# Fitting a nanobody to (R)-mandelonitrile lyase

This site on (R)-mandelonitrile lyase is built mostly of β-strands and mixes nonpolar side chains with charged ones and backbone amides. A binder has to cover the greasy surface without leaving polar groups buried and unpaired.

Target sequence: MWASNGDINASGGLVTFEPGARSAWHTHPYGQYLMVTSGVGLIQEWGKPIREIHPGDVVWCPPDVKHWHGASPATAMTHLAVTGTVDGKNAEWLEKVTDDQYNDR

Starting nanobody (VHH): EVQLVESGGGLVQAGGSLRLSCAASGFTGSFAFEGWYRQAPGKQRVVVASIFGRDNTLYSNSVKGRFTISRDNAKNTVYLQMNSLKPEDTAVYYCAKLPIVRGPSIVSVKLYWGQGTQVTVSS

Modelled complex:
């Protein structure tokens, strides 16, 4: 949704997760693209199974969809994030992903 | 059908400059991401410069300060100005673009890629 609205800008960053590391559960009010550049990543939408993401994959995370992402237990994972941003806001951070949640594969 | 065509590659002496262009055709919308990648022989294709949003840019450490990405939306073209070229910049350079994705679900999508243009920097 963010690209057709002239009020929404984007922020970007190259992010590396060490093996086993992951974000908190979160949402992006204006959406996010994740572009995996190396390693094996994991992503999970709340209420759905964890899935792997691999170099060359691009994932669209729509507004207000609760999820997390990070590295697999075996490898680091690097991705480029391009995140919709209005007035400096691009995420709402929620609870931590527990070890039981991360390992439920 | 979206097609991306790179141009501007070639042979240049170390210290020289080149300007790459990537024109998009068959597409009437906006791009969420536009970038330049390079692939040296035997290496993985890696991003070196990207532009997104209202002209926000990111560069790899290896090219920061020497390369500049820019775009001309009226011509549907993205550029890479490469200055102070070094032999280690020798690679095939690829333009990549991501159309804006709509919809309420987390989905996987693919980048569009150009055919590549060779840049060779001689010592």
């Amino acid at each position: 949704m963010w690209a057709s609205n002239g009020d929404i800008n984007a922020s970007g960053g190259l992010v590396t997760f060490e093996p086993g590391a992951r974000s908190a559960w979160h949402t992006h009010p204006y959406g996010q693209y994740l572009m995996v550049t190396s390693g094996v990543g994991l992503i999970q939408e709340w209420g759905k199974p964890i899935r792997e993401i691999h170099p060359g994959d691009v994932v669209w995370c729509p507004p207000d969809v609760k999820h997390w992402h990070g590295a697999s237990p075996a490898t680091a994972m690097t991705h480029l994030a391009v995140t919709g941003t209005v007035d400096g806001k691009n995420a709402e951070w929620l609870e931590k992903v527990t070890d039981d949640q991360y390992n439920d594969r | 059908e979206v097609q991306l065509v790179e141009s501007g590659g070639g042979l240049v002496q170390a210290g020289g400059s080149l300007r790459l262009s990537c024109a998009a055709s068959g597409f009437t919308g906006s791009f969420a991401f536009e970038g330049w990648y390079r692939q040296a022989p035997g290496k993985q294709r890696v991003v070196v410069a990207s532009i997104f949003g209202r002209d926000n840019t990111l560069y790899s450490n290896s090219v920061k300060g020497r390369f500049t990405i820019s775009r001309d939306n009226a011509k549907n073209t993205v550029y890479l100005q490469m200055n102070s070229l070094k032999p280690e910049d020798t690679a095939v350079y690829y333009c990549a673009k991501l159309p804006i994705v709509r919809g309420p679900s987390i989905v996987s999508v693919k980048l569009y890629w150009g055919q590549g243009t060779q840049v060779t920097v001689s010592s």

All structures and binding effects described here come from a predictive model, not from experiments. Numbering is sequential along each chain rather than by an antibody scheme. Each step mutates the current lead, the best nanobody so far, and only improvements are carried forward.

## 1. F33Y/S105V

Phe33 in CDR1 rests on target Met35 and Leu80, while Ser105 in CDR3 grazes target Trp60 and Pro62. The pair gives a large predicted loss. Both new residues keep the same neighbours, so contacts do not explain it. A tyrosine hydroxyl may be costly on this nonpolar patch, but neither mutation is isolated.

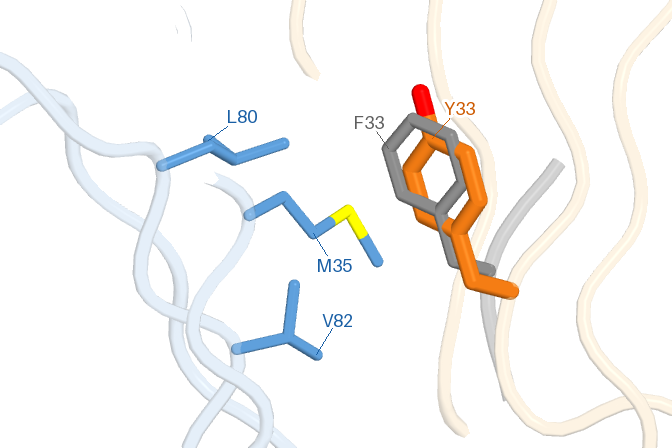
F33Y beside target Met35, Leu80 and Val82, with the old side chain gray, the new one orange and target residues blue. Here and below, any dashes link polar atoms that lie close in one sampled model; a bond that most other predictions lack is treated as absent in the text.

## 2. S50R/I106V

Ser50 in CDR2 hardly reaches target Leu80, and Ile106 in CDR3 sits among target Glu45, Cys61, Pro62, Val65 and His67. The variant underperforms in silico. Val106 gains target Ile43 and a backbone hydrogen bond to Glu45 but leaves Pro62, Val65 and His67, while Arg50 lies against Leu80. Either the shorter side chain or a charge beside leucine could be responsible.

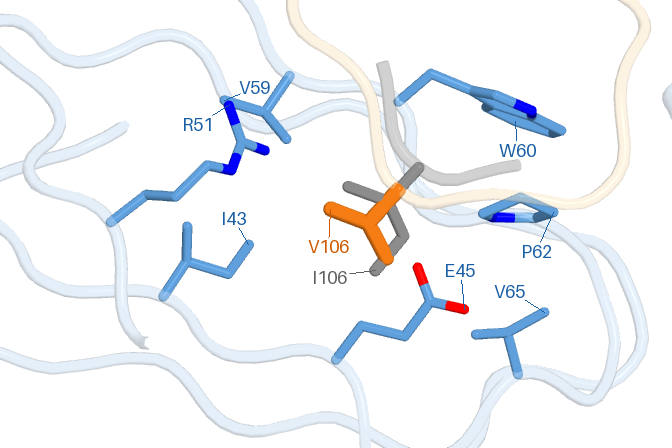
I106V among target Ile43, Glu45, Pro62 and Val65.

## 3. L98Y

Leu98 in CDR3 contacts target Tyr33 and Val58. With tyrosine here, the nanobody is less likely to bind, by the model. Tyr98 keeps both partners, and binder Tyr37 and Leu111 now reach target Met35. No lost contact accounts for the result, though the rigid ring may fit less comfortably than leucine.

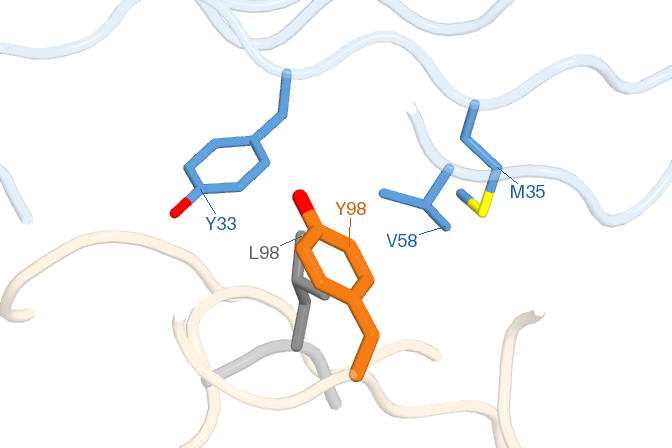
L98Y with target Tyr33, Met35 and Val58.

## 4. S108Y/V109A

In CDR3, Ser108 hydrogen-bonds to target Arg51, and Val109 meets target Val58 through both side chain and backbone. The result is a predicted gain, and this variant becomes the current lead. Tyr108 spreads over target Ile43, Arg51, Ile53 and Val59, while Ala109 retains only the backbone pairing. The ring's broader coverage plausibly outweighs the contacts given up, including those of binder Arg54 with target Asn9, although Ala109 may also contribute.

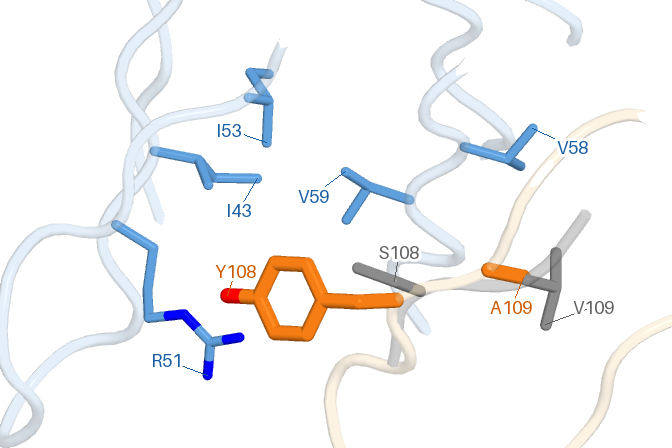
S108Y/V109A against target Ile43, Arg51, Ile53, Val58 and Val59.

## 5. L58I

Leu58 in CDR2 lies on target Gly13. Its isomer is predicted to diminish binding. Ile58 touches target Gly12 as well as Gly13, so the contacts offer no clear reason. Branching closer to the backbone may be awkward in this particular background.

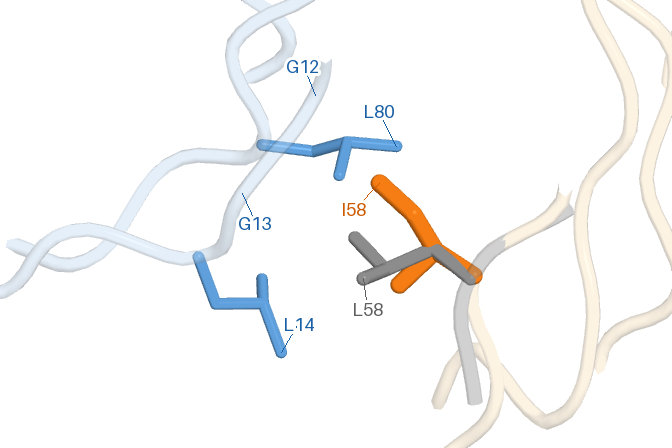
L58I near target Gly12, Gly13, Leu14 and Leu80.

## 6. V101G/V107G

Both CDR3 valines lean on target Trp60, and Val101 also touches target Tyr33. The double mutation underperforms badly in silico. The glycines preserve the backbone hydrogen bonds to Tyr33 and Trp60 but lose the packing against them. Backbone pairing alone appears insufficient, probably because the aromatic rings are left uncovered and the loop becomes more flexible.

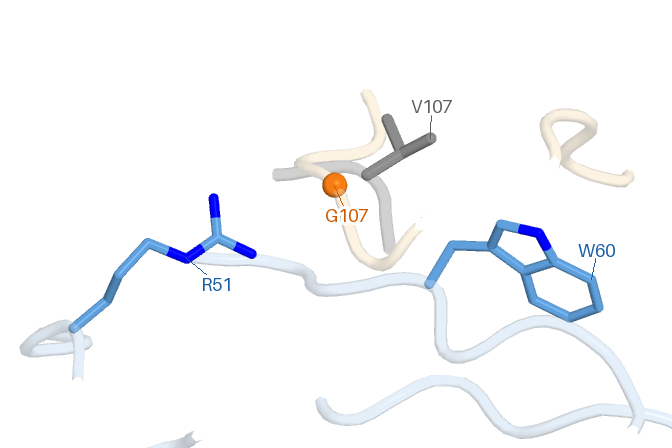
V107G beside target Arg51 and Trp60.

## 7. G103S

In the current lead, Gly103 of CDR3 only brushes target Trp60 and Pro62. Serine is predicted to boost binding and is kept. Its backbone hydrogen-bonds to Trp60, restoring a bond that glycine makes in the starting design. Since the hydroxyl is not the partner, the benefit may come from restricting the loop's shape.

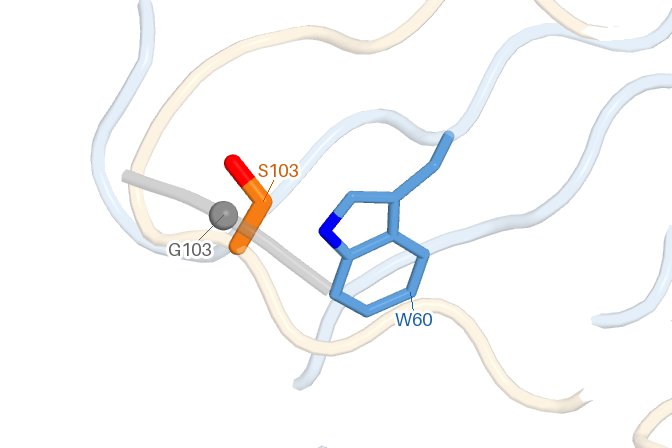
G103S next to target Trp60.

## 8. P104R

Pro104 in CDR3 has only glancing contact with target Pro62 and Val65. Predicted binding is essentially unchanged, so proline stays. Arg104 is just as peripheral, which suggests that its charge can remain in water at little cost or benefit.

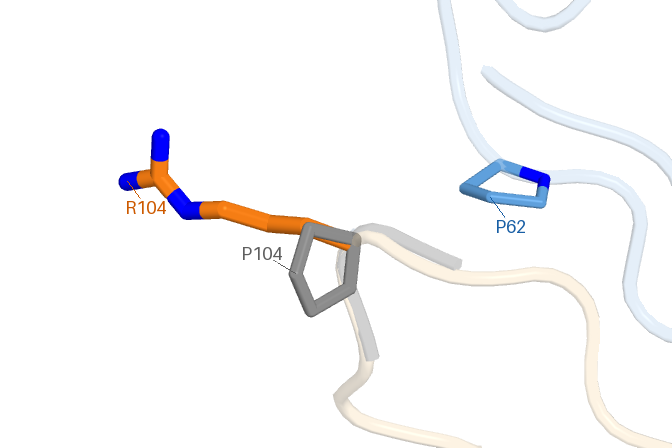
P104R near target Pro62.

## 9. I106N

Binder Ile106 now nestles against target Glu45, Pro62 and Val65. The mutant is far less likely to bind, by the model. It cannot be placed reliably on the target, so its contacts are unknown. Asparagine is close to isoleucine in size but polar, and burying its amide here would probably sacrifice hydration without adequate return.

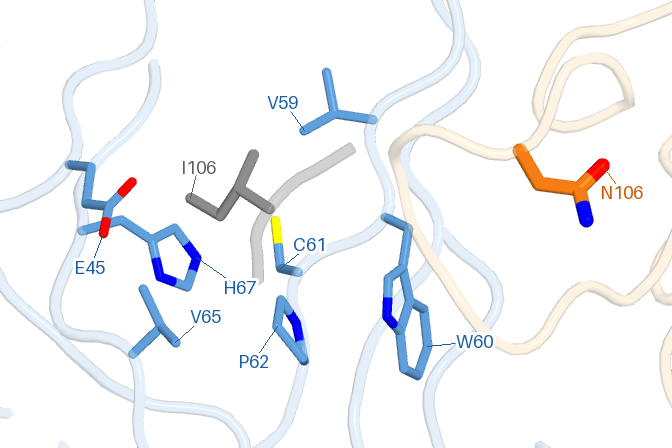
I106N, overlaid on the earlier design's pose, with target Glu45, Pro62, Val65 and His67.

## 10. F52T/R102W/I106V/L111F

Phe52 in CDR2 covers target Ala10, Ser11, Gly12 and Val82. In CDR3, Arg102 touches target Met1, Ile106 sits as before, and Leu111 contacts target Met35 and Val58 while pairing with the Gly56 backbone. A large predicted loss follows, and the model finds no dependable binding arrangement. Shrinking Phe52 and Ile106 is a plausible cause, but the added rings could also interfere.

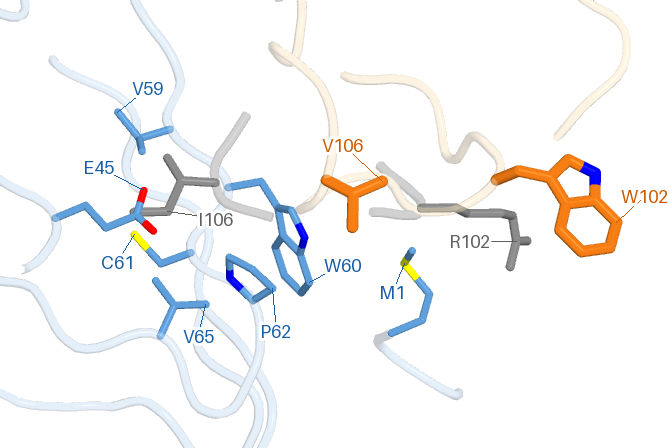
I106V and R102W, superimposed on the earlier design's pose, with target Met1, Glu45, Pro62 and Val65.

## 11. A32V/F33W/L58I/I100P

Ala32 in CDR1 touches target Tyr33, and binder Phe33 covers target Met35 and Leu80. Leu58 lies on target Gly13, and Ile100 in CDR3 on target Met1. This combination outperforms the current lead in silico and replaces it.

Val32 adds target Trp2, Trp33 holds the same patch, Ile58 extends to target Gly12 and Leu14, and Pro100 adds target Ala3. Binder Ile106 gains backbone hydrogen bonds to target Glu45 and Arg51, while binder Lys110 loses its salt bridge to target Asp57. Fuller nonpolar packing may explain the gain. L58I alone is unfavorable in step 5, so its companions either alter its fit or outweigh its cost.

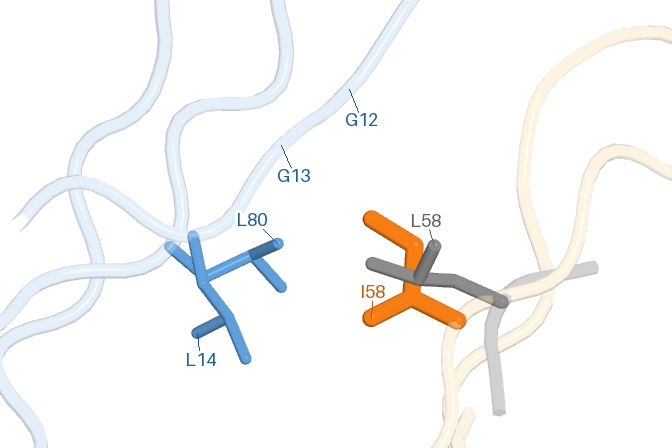
L58I with target Gly12, Gly13, Leu14 and Leu80.

## 12. F52I

Binder Phe52 still spans target Ala10, Ser11, Gly12 and Val82. Isoleucine brings a predicted loss. It misses Ser11, and nearby binder Arg54 and Ile58 let go of target Asn9 and Leu14, respectively. A flat ring probably suits this stretch of small residues better than a branched chain.

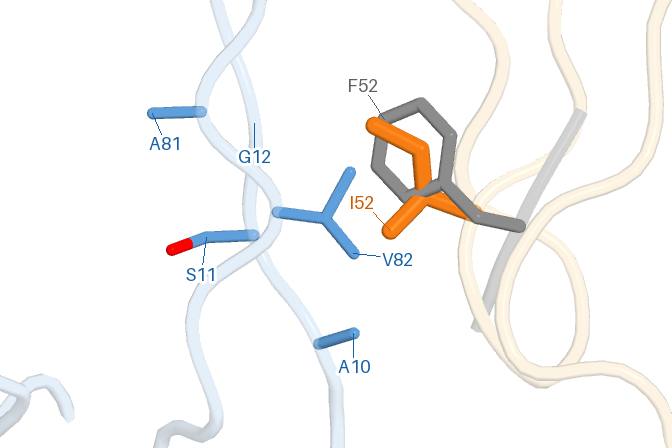
F52I over target Ala10, Ser11, Gly12 and Val82.

## 13. G53W/N56L/S105H/A109L

In CDR2, Gly53 skims target Asn9 and Ala10, and Asn56 hydrogen-bonds to the Ala10 backbone. Ser105 sits loosely by target Glu45, Lys48, Trp60 and Pro62, while Ala109 pairs with and touches target Val58. Together the mutations are predicted to diminish binding sharply.

Trp53 reaches target Trp2, Ala10, Tyr33 and Val82, His105 hydrogen-bonds to Glu45, and Leu109 keeps Val58. However, Leu56 trades its hydrogen bond for packing, and binder Phe52 loses target Ala10 and Ser11. The bulky tryptophan may make its contacts at its neighbour's expense.

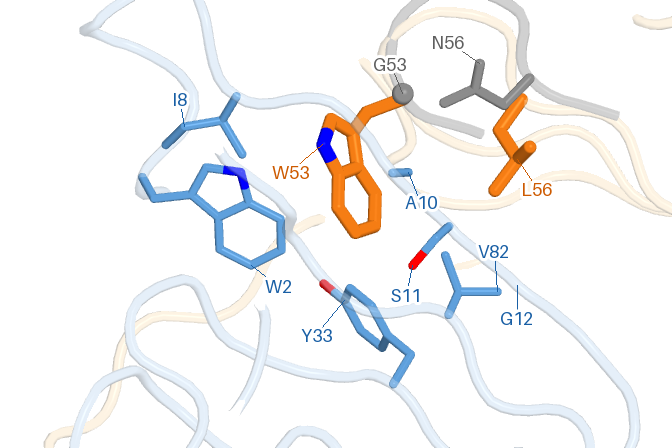
G53W and N56L, with the old binder overlaid on the new pose, beside target Trp2, Ala10, Ser11, Tyr33 and Val82.

## 14. V32M/W33I/V101F/S105T

Val32 contacts target Trp2 and Tyr33, Trp33 covers target Met35 and Leu80, Val101 meets target Tyr33 and Trp60, and Ser105 remains peripheral. By the model, this variant is much less likely to bind. Ile33 gives up Leu80 for target Tyr33 and Val82, Met32 adds target Met1, Phe101 keeps its partners, and Thr105 hardly engages. Losing the CDR1 ring or crowding target Tyr33 could each contribute.

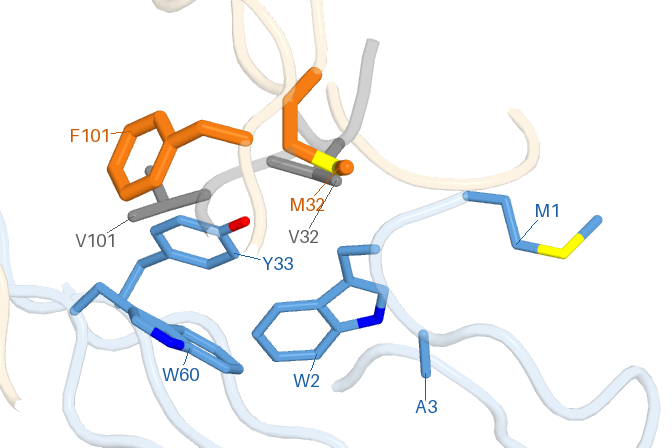
V32M and V101F around target Met1, Trp2, Tyr33 and Trp60.

## 15. S103L/S105V

Ser103 bonds through its backbone to target Trp60, and Ser105 lightly touches target Glu45, Lys48, Trp60 and Pro62. In silico, the pair underperforms. Leu103 keeps the bond, but neither new side chain finds real packing, and binder Ile106 loses target Ile43 and its hydrogen bond to Glu45. The greasy additions may unsettle the loop without becoming buried.

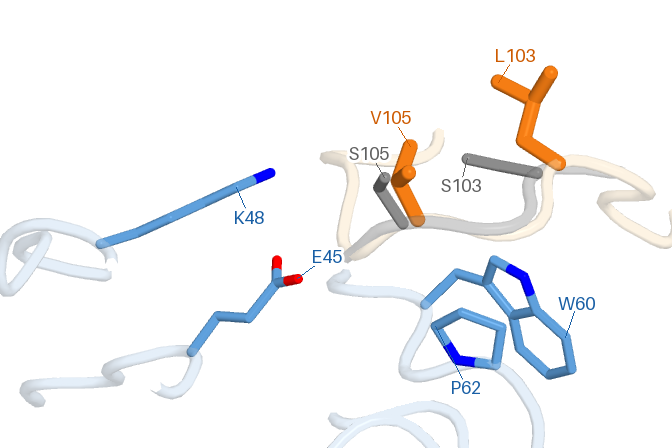
S103L/S105V near target Glu45, Lys48, Trp60 and Pro62.

## 16. V32E/P99L/Y108L/L111I

Val32 touches target Trp2 and Tyr33, and Pro99 in CDR3 grazes the latter. Tyr108 covers target Ile53, Asp57 and Val59 and hydrogen-bonds to the Glu52 backbone, while Leu111 contacts target Met35 and Val58. The outcome is a predicted loss.

Glu32 leaves Trp2 and hydrogen-bonds to target Met1 and Tyr33, and Leu99 stays marginal. Leu108 retains only Asp57, and Ile111 only Val58. The new polar bonds seemingly fail to repay the lost packing.

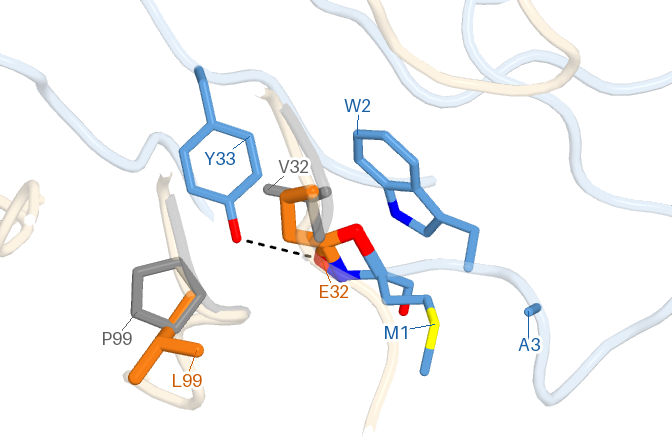
V32E and P99L with target Met1, Trp2, Ala3 and Tyr33.

## The final design

The best design comes from step 11 and carries A32V/F33W/L58I/I100P/G103S/S108Y/V109A. It far outperforms the starting nanobody in silico, and its interface is predicted with confidence.

Final sequence: EVQLVESGGGLVQAGGSLRLSCAASGFTGSFVWEGWYRQAPGKQRVVVASIFGRDNTIYSNSVKGRFTISRDNAKNTVYLQMNSLKPEDTAVYYCAKLPPVRSPSIVYAKLYWGQGTQVTVSS

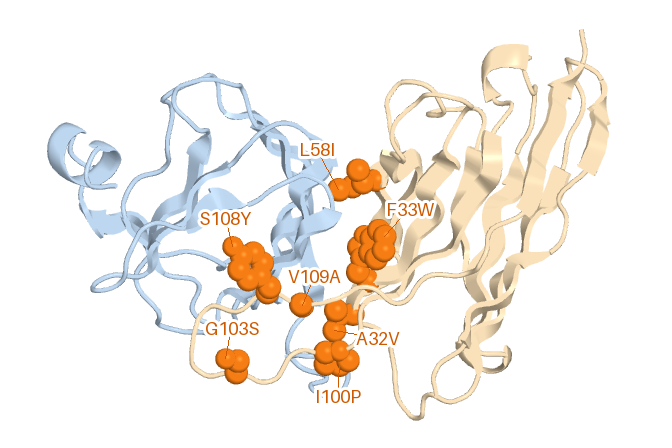
The final complex, with the target pale blue, the binder pale orange and side chains that differ from the start as orange spheres.

## What this target wants from a binder

The predictions favor a CDR3 that pairs its backbone with target Val58 and Trp60 and surrounds those bonds with well-fitted side chains. On the binder, that means isoleucine at 106, leucine at 98 and valines at 101 and 107, with serine preferred to glycine at 103. Tyr108 and Leu111 also appear useful, though they are varied only alongside other mutations. Outside CDR3, the model prefers Phe52 over the target's Ala10–Gly12 stretch and, less certainly, phenylalanine or tryptophan at 33 against target Met35 and Leu80.

The predictions disfavor shrinking these packing residues or placing asparagine at 106. Bulk at 53 and greasy residues at 103 and 105 occur only in unfavorable combinations, whereas peripheral position 104 tolerates arginine. Extra contacts alone are a poor guide, especially when they displace existing ones.